The target is a phytocyanin domain-containing protein from Oryzinae.

Target sequence: MGVMGWPNYKPFRAGDVLLFKYKAGQHNVVVMRDPVAYSLCRQFPPNATTYSSGDDRVTLAHGMTFFLCNVSDHCTNGMMMVVTAS

Starting nanobody, numbered sequentially along the chain: QVQLQESGGGLVQAGGSLRLSCAASGRTSIIANAGWFRQAPGKEREFVATILLISGYTYYTDSVKGRFTISRDNAKNTVYLQMNSLKPDDTAVYYCAAVSFFILEEPSEDDFEYWGQGTQVTVSS

This is the structural model for those sequences.
């Protein structure tokens, strides 16, 4: 699960805030640190956090942070990403 | 900030193809989504396609699905719109747009922070 991004291939930093916008009810943003649950499009780790407001602000911690939408089949259709912050 | 410059517009016959380019400069590292809008004479500007730059996830308005493809080239800070099977109804000024938010579905133009000047695409019958 590589991270590729046109301007975002440079390192993120801990404390950076990612903003997610969508129509509430159509998606969510599940945030986790577990690569296995992420690769299976699951939300099981005790520290996973789900945002569903449609205007979510997620502050990055050091290291890898995994994001996905677990609505319907969105995750298996590619609505997922990983970010690494120093 | 971020500057966007479109190119590749022009005149083409119906059924033809064009590829639009949008080159970004400035603080491009903050951009999460890029996309294309278009404005036909006498109409409001409408969404065409968007791409989530970090993952490559794409979203299209229904009228262009299967005909248009949005893509990116990370090394060139450039977003493309490949337009195939063009119809006279595709005639418009096409605008590149960018934003620092992750947009997961069809956006409105008010969601975008940075805009290019537009490039004219004219499809003759």
């Amino acid at each position: 699960m590589g991270v590729m991004g046109w301007p975002n291939y440079k390192p993120f930093r801990a404390g950076d805030v990612l903003l997610f916008k969508y129509k509430a009810g159509q998606h969510n943003v599940v945030v986790m640190r577990d690569p296995v649950a992420y690769s299976l499009c699951r939300q099981f780790p005790p520290n996973a956090t789900t945002y569903s407001s449609g205007d979510d602000r997620v502050t990055l911690a050091h290291g890898m942070t995994f994001f996905l939408c677990n609505v319907s089949d969105h995750c298996t259709n590619g609505m997922m990403m990983v970010v690494t912050a120093s | 900030q971020v500057q966007l410059q479109e190119s590749g517009g022009g005149l083409v016959q119906a059924g033809g193809s064009l590829r639009l380019s949008c080159a970004a400069s400035g603080r491009t590292s903050i951009i999460a989504n890029a996309g294309w809008f278009r404005q036909a004479p006498g109409k409001e500007r409408e969404f065409v396609a968007t791409i989530l730059l970090i993952s490559g996830y794409t979203y299209y308005t229904d009228s262009v699905k299967g005909r248009f493809t949005i893509s990116r080239d990370n090394a060139k800070n450039t977003v493309y719109l490949q337009m195939n099977s063009l119809k006279p109804d595709d005639t418009a000024v096409y605008y590149c747009a960018a934003v620092s938010f992750f947009i997961l579905e069809e956006p409105s133009e008010d969601d975008f922070e940075y805009w290019g000047q537009g490039t004219q695409v004219t499809v003759s019958s």

All structures and effects on binding here come from a prediction model, so they are presumably reasonable guesses, but none has been measured.

## Round 1: E105D

The E105D swap in CDR3 brings a large gain in predicted affinity. The model cannot place the starting nanobody on the target with any confidence, but now it docks, with its Asp105 against the target's Tyr22 and His27 and hydrogen-bonded to the backbone of Lys23. Aspartate keeps the charge and loses one methylene, so I suspect the shorter reach suits this spot. This design becomes the parent.

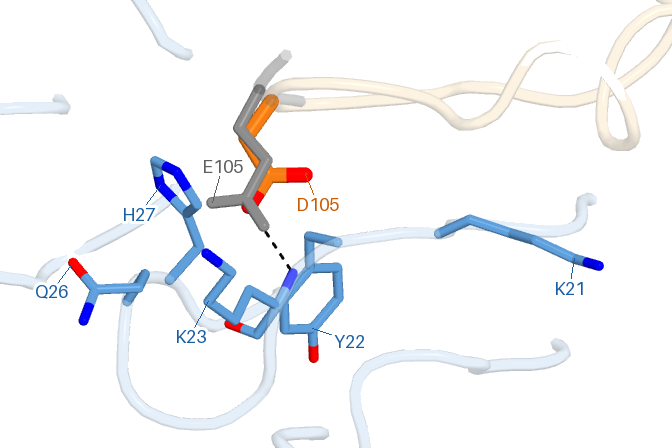
E105D, with the old side chain gray, the new one orange, and target residues including Tyr22, Lys23 and His27 blue. Each close-up shows one of several predicted models, with close polar atoms joined by dashes; the text counts only contacts that most of the models share.

## Round 2: I103P

Carrying I103P in CDR3, the binder is predicted to bind far more weakly than the parent. Ile103 only grazes the target's Lys21, yet with proline there the model finds no reliable pose. Its neighbors, Phe102 and Leu104, both make backbone hydrogen bonds to a target strand, and proline's constrained ring probably disturbs that stretch. Ile103 stays.

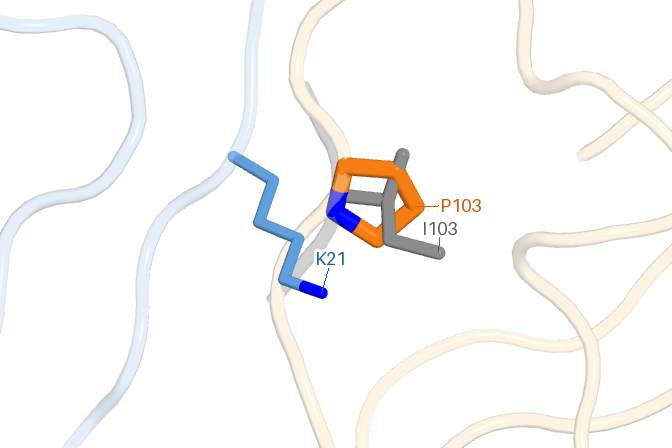
I103P beside the target's Lys21.

## Round 3: L104E

Per the model, L104E in CDR3 probably impairs recognition of the target severely. Leu104 lies against the target's Phe20 and Tyr22 while its backbone pairs with that of Lys21. With glutamate, the docking becomes uncertain. Pressing a carboxylate against two aromatic rings is likely a poor substitute for hydrophobic packing, and the swap is dropped.

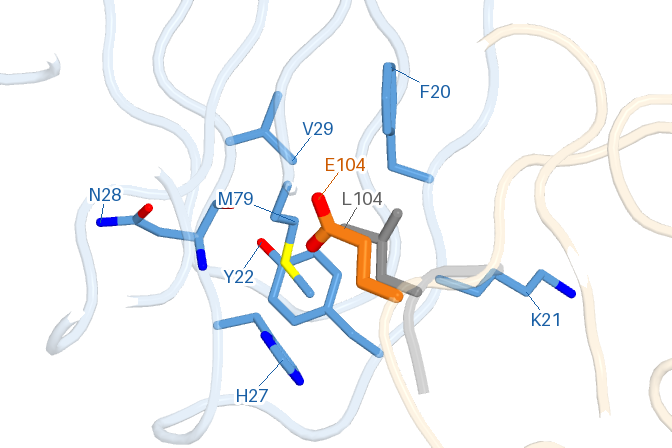
L104E among target residues including Phe20, Lys21 and Tyr22.

## Round 4: S29E and D105F

Predicted affinity for the variant with S29E in CDR1 and D105F in CDR3 goes down sharply. In the parent, Ser29 rests on the target's Lys10 and Asp105 meets Tyr22, Lys23 and His27; the variant has no convincing pose. Phenylalanine's side chain cannot hydrogen-bond, which makes it a natural suspect, but the two swaps cannot be separated here. Neither is kept.

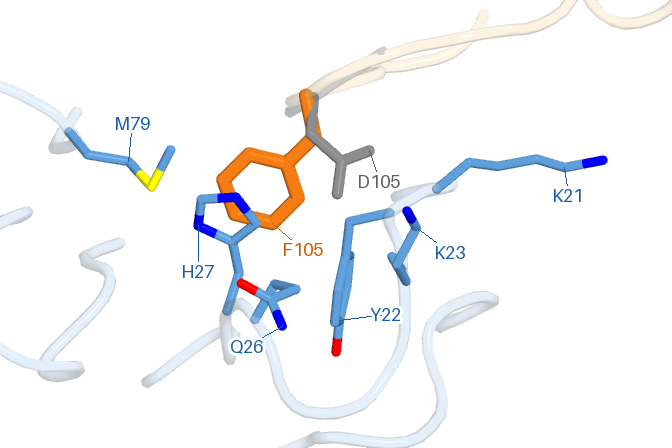
D105F, with the variant laid onto the earlier design's pose, near the target's Tyr22, Lys23 and His27.

## Round 5: F102W

The F102W swap in CDR3 gives a large loss of predicted affinity. Phe102 sits against the target's Leu18, Phe20 and Met81, and makes backbone hydrogen bonds with Leu19 and Lys21. The tryptophan variant cannot be placed reliably. Both residues are aromatic, so my reading is that the larger indole does not fit this hydrophobic patch. Phe102 stays.

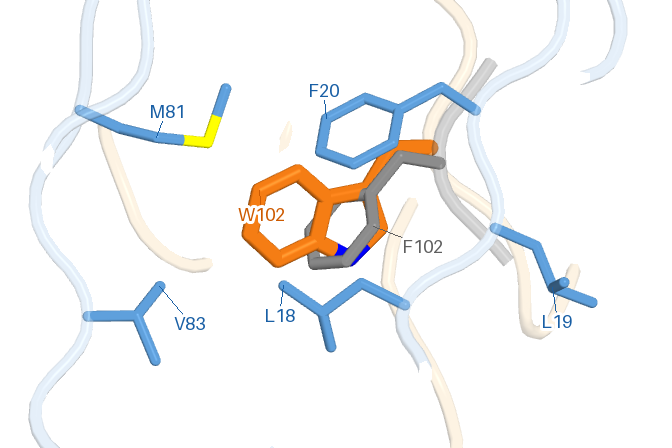
F102W among target residues including Leu18, Phe20 and Met81.

## Round 6: Y57R

With Y57R in CDR2, the binder is impaired in predicted binding. Tyr57 covers the target's Gly78 and Met79, whereas arginine keeps only Met79. A flat ring probably lies better over this uncharged loop than a flexible, charged chain does. The parent is unchanged.

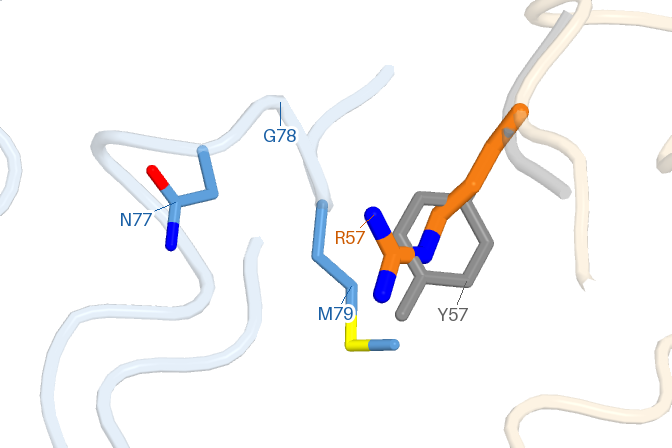
Y57R near the target's Asn77, Gly78 and Met79.

## Round 7: S55G

The model suggests that S55G in CDR2 leaves recognition of the target essentially intact. Ser55 only brushes the target's Met80 and Met81, and glycine makes no lasting contact. The serine side chain apparently contributes little, but removing it offers no advantage, so it stays.

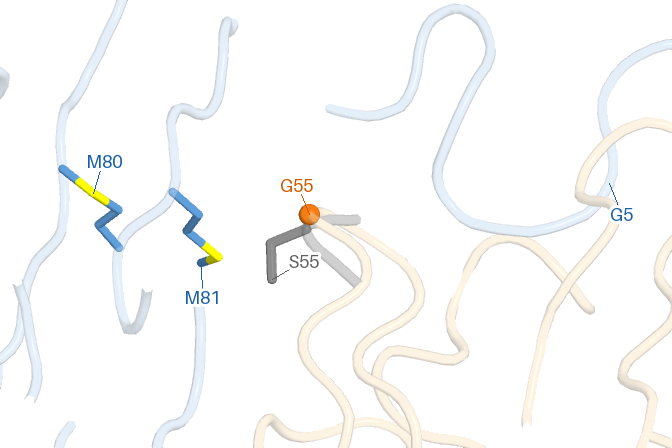
S55G near the target's Gly5, Met80 and Met81.

## Round 8: L104N

Predicted affinity for the L104N variant goes down steeply. Leucine's contacts with the target's Phe20, Lys21 and Tyr22 give way to an uncertain pose. Asparagine is neutral and close to leucine in size, so glutamate's charge was probably not the whole problem in round 3. The position seems to need a nonpolar side chain, and leucine remains.

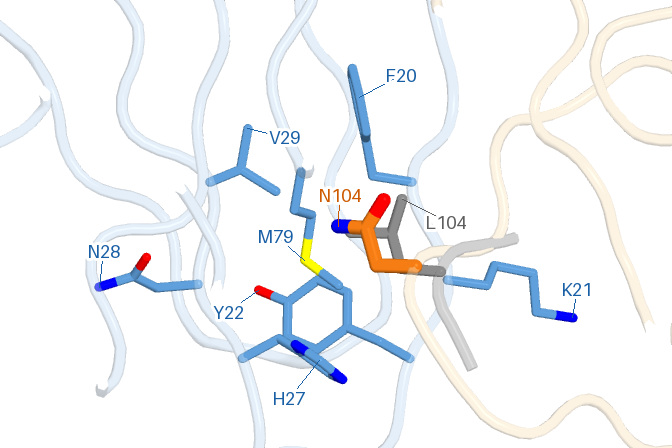
L104N among target residues including Phe20, Lys21 and Tyr22.

## Round 9: D105N

The D105N swap produces a large predicted loss in affinity. Where Asp105 holds against the target's Tyr22, His27 and Lys23 backbone, asparagine yields no dependable complex. The two are nearly the same shape, which points to the charge, perhaps because a carboxylate is the stronger hydrogen-bond acceptor. The parent keeps Asp105.

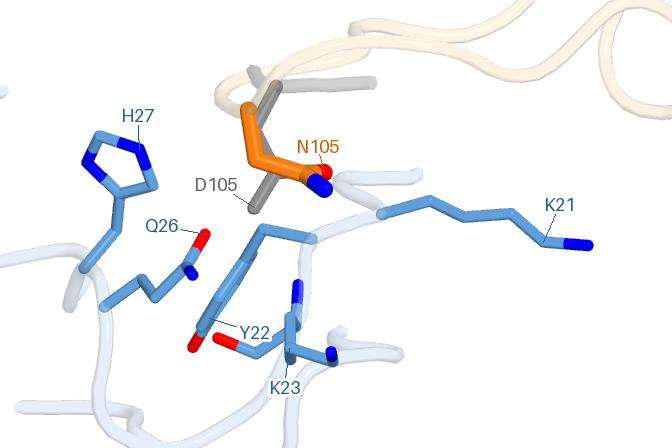
D105N near the target's Tyr22, Lys23 and His27.

## Round 10: S55T

Carrying S55T, the binder is about level with the parent in predicted binding. Threonine settles against the target's Met81, firming up serine's glancing contact with Met80 and Met81, but to no clear benefit. Together with the glycine result, this suggests a position that tolerates various small residues. Ser55 is retained.

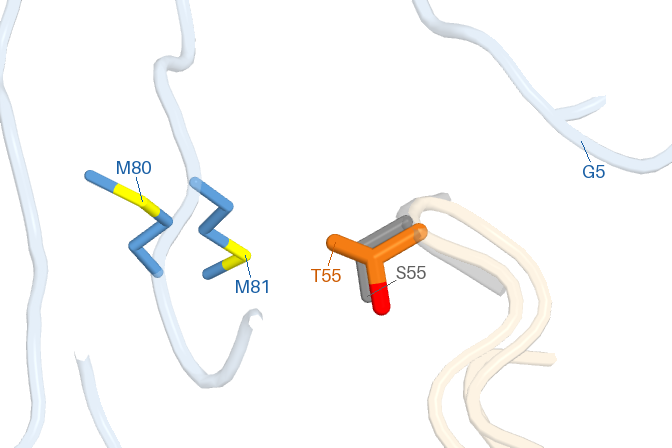
S55T near the target's Gly5, Met80 and Met81.

## Round 11: F101I

Per the model, F101I in CDR3 probably enhances recognition of the target. Isoleucine touches the same target residues as phenylalanine, Leu19 and Lys21, and the binder's Asp111 now reaches Lys21 too. The smaller side chain may leave room for that approach, and its β-branching may suit an extended backbone. This variant is the new parent.

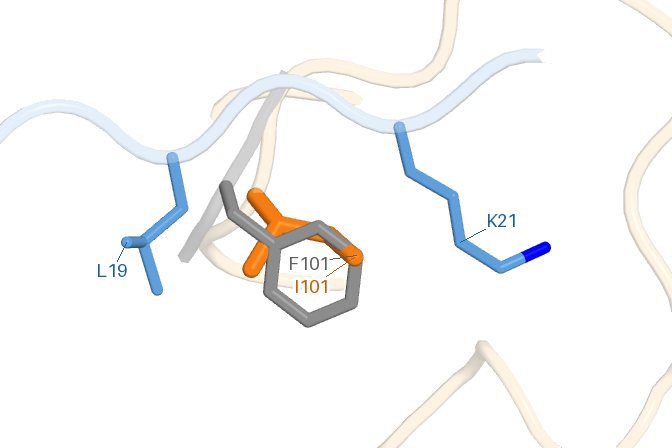
F101I beside the target's Leu19 and Lys21.

## Round 12: Y57E

Predicted affinity for the Y57E variant goes down. In this parent Tyr57 leans on the target's Met79, which glutamate hardly reaches. Elsewhere, the binder's Ile101 loses Lys21, while its Leu104 gains a backbone hydrogen bond to the target's His27. With both charges now disfavored, an uncharged ring looks the better partner for the methionine, and Tyr57 stays.

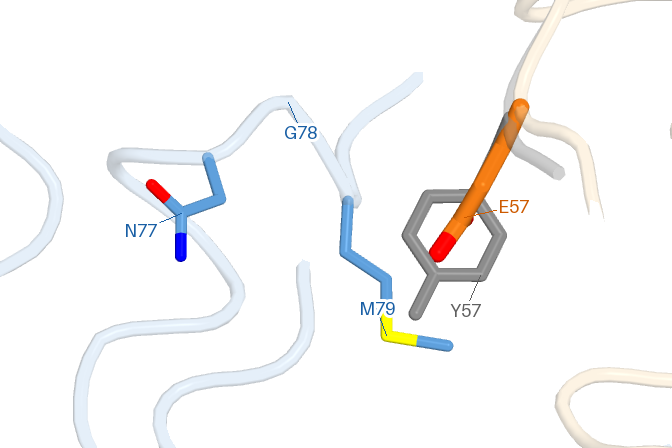
Y57E near the target's Asn77, Gly78 and Met79.

## Round 13: D105H

The D105H swap causes a large drop in predicted affinity. Aspartate's contacts with the target's Tyr22, Lys23 and His27 are again replaced by an unreliable pose. Histidine can hydrogen-bond, but it is bulkier and lacks the negative charge. Taken with glutamate and asparagine, this suggests that both length and charge matter, so Asp105 remains.

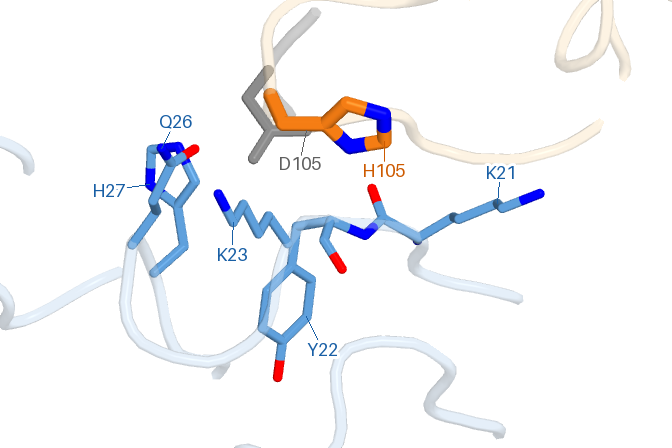
D105H near the target's Tyr22, Lys23 and His27.

## Round 14: I31L and L52N

Carrying I31L in CDR1 and L52N in CDR2, the binder is greatly improved in predicted binding. Position 31 makes no persistent target contact before or after. Leu52 makes none either, and Asn52 just skims the target's Met81. Meanwhile the binder's Ser55 closes onto Met81 and its Tyr57 onto Gly78, while its Ala24 leaves the target's Trp6.

These small shifts do not explain so large a gain. The loops may be seated better, but neither swap can be credited alone. Both go into the new parent.

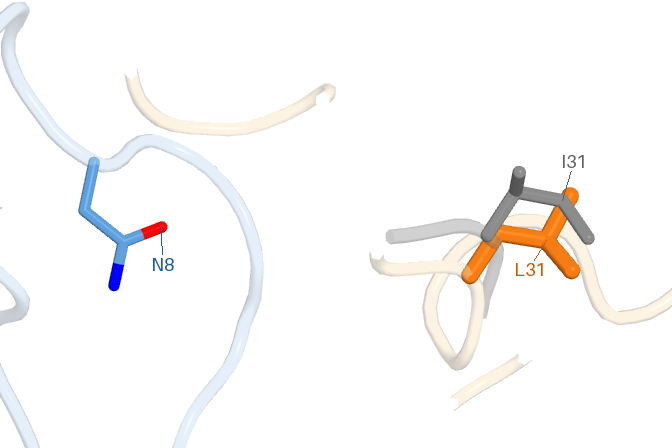
I31L near the target's Asn8.

## Round 15: I54V

According to the model, I54V in CDR2 probably leaves recognition much as it is. Ile54 contacts the target's Lys10, Phe12 and Met81; valine, one carbon shorter, keeps the last two. The hydrophobic pair is presumably what matters, with Lys10 dispensable. The parent keeps isoleucine.

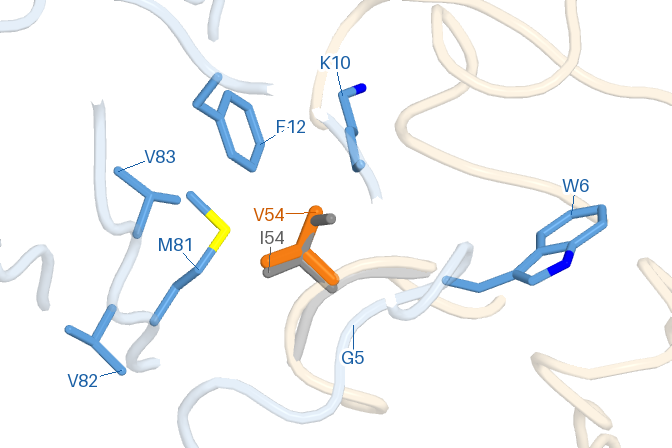
I54V among target residues including Lys10, Phe12 and Met81.

## Round 16: I103P

Predicted affinity for I103P, now made in the current parent, goes down sharply. This time the complex holds, and proline grazes the target's Lys21 just as isoleucine does. The binder's Asn74 even gains contact with the target's Trp6, and its Leu104 a backbone hydrogen bond to His27. The contacts do not account for the loss, so backbone strain remains my best guess. The swap is discarded.

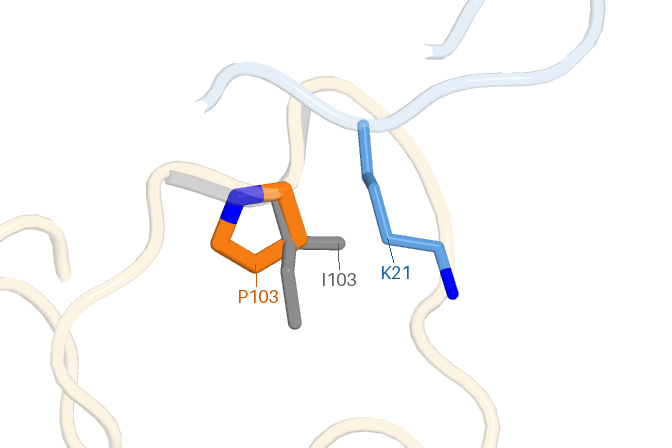
I103P beside the target's Lys21.

## What this target wants

The best design is the one from round 14, carrying I31L, L52N, F101I and E105D. It has a confidently modelled interface and is predicted to bind far better than the start.

Final sequence: QVQLQESGGGLVQAGGSLRLSCAASGRTSILANAGWFRQAPGKEREFVATINLISGYTYYTDSVKGRFTISRDNAKNTVYLQMNSLKPDDTAVYYCAAVSIFILDEPSEDDFEYWGQGTQVTVSS

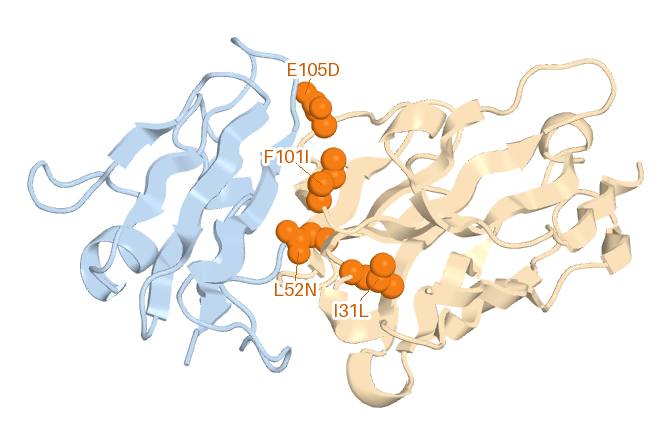
The final complex, with the target pale blue, the binder pale orange, and side chains that differ from the start as orange spheres.

The predictions favor a CDR3 that runs along the target's strand, with backbone hydrogen bonds from binder positions 102 and 104 to Leu19 and Lys21. They prefer isoleucine to phenylalanine at 101, phenylalanine at 102 against Leu18, Phe20 and Met81, and leucine at 104 against Phe20, Tyr22, His27 and Met79. Position 105 calls for a short acidic side chain by the Lys23 backbone, and the binder's Asp111 adds a salt bridge to Lys21.

In CDR2, they favor a branched hydrophobic residue at 54 against the target's Phe12 and Met81, and tyrosine at 57 over Gly78 and Met79, while small residues are interchangeable at 55. The binder's Leu31 and Asn52 are supported only as a pair. Its framework Arg72 rests on the target's Trp6, though that position was never varied.

The changes to avoid, on these predictions, are tryptophan at 102, proline at 103, polar residues at 104, longer or uncharged replacements for Asp105, and either charge at 57.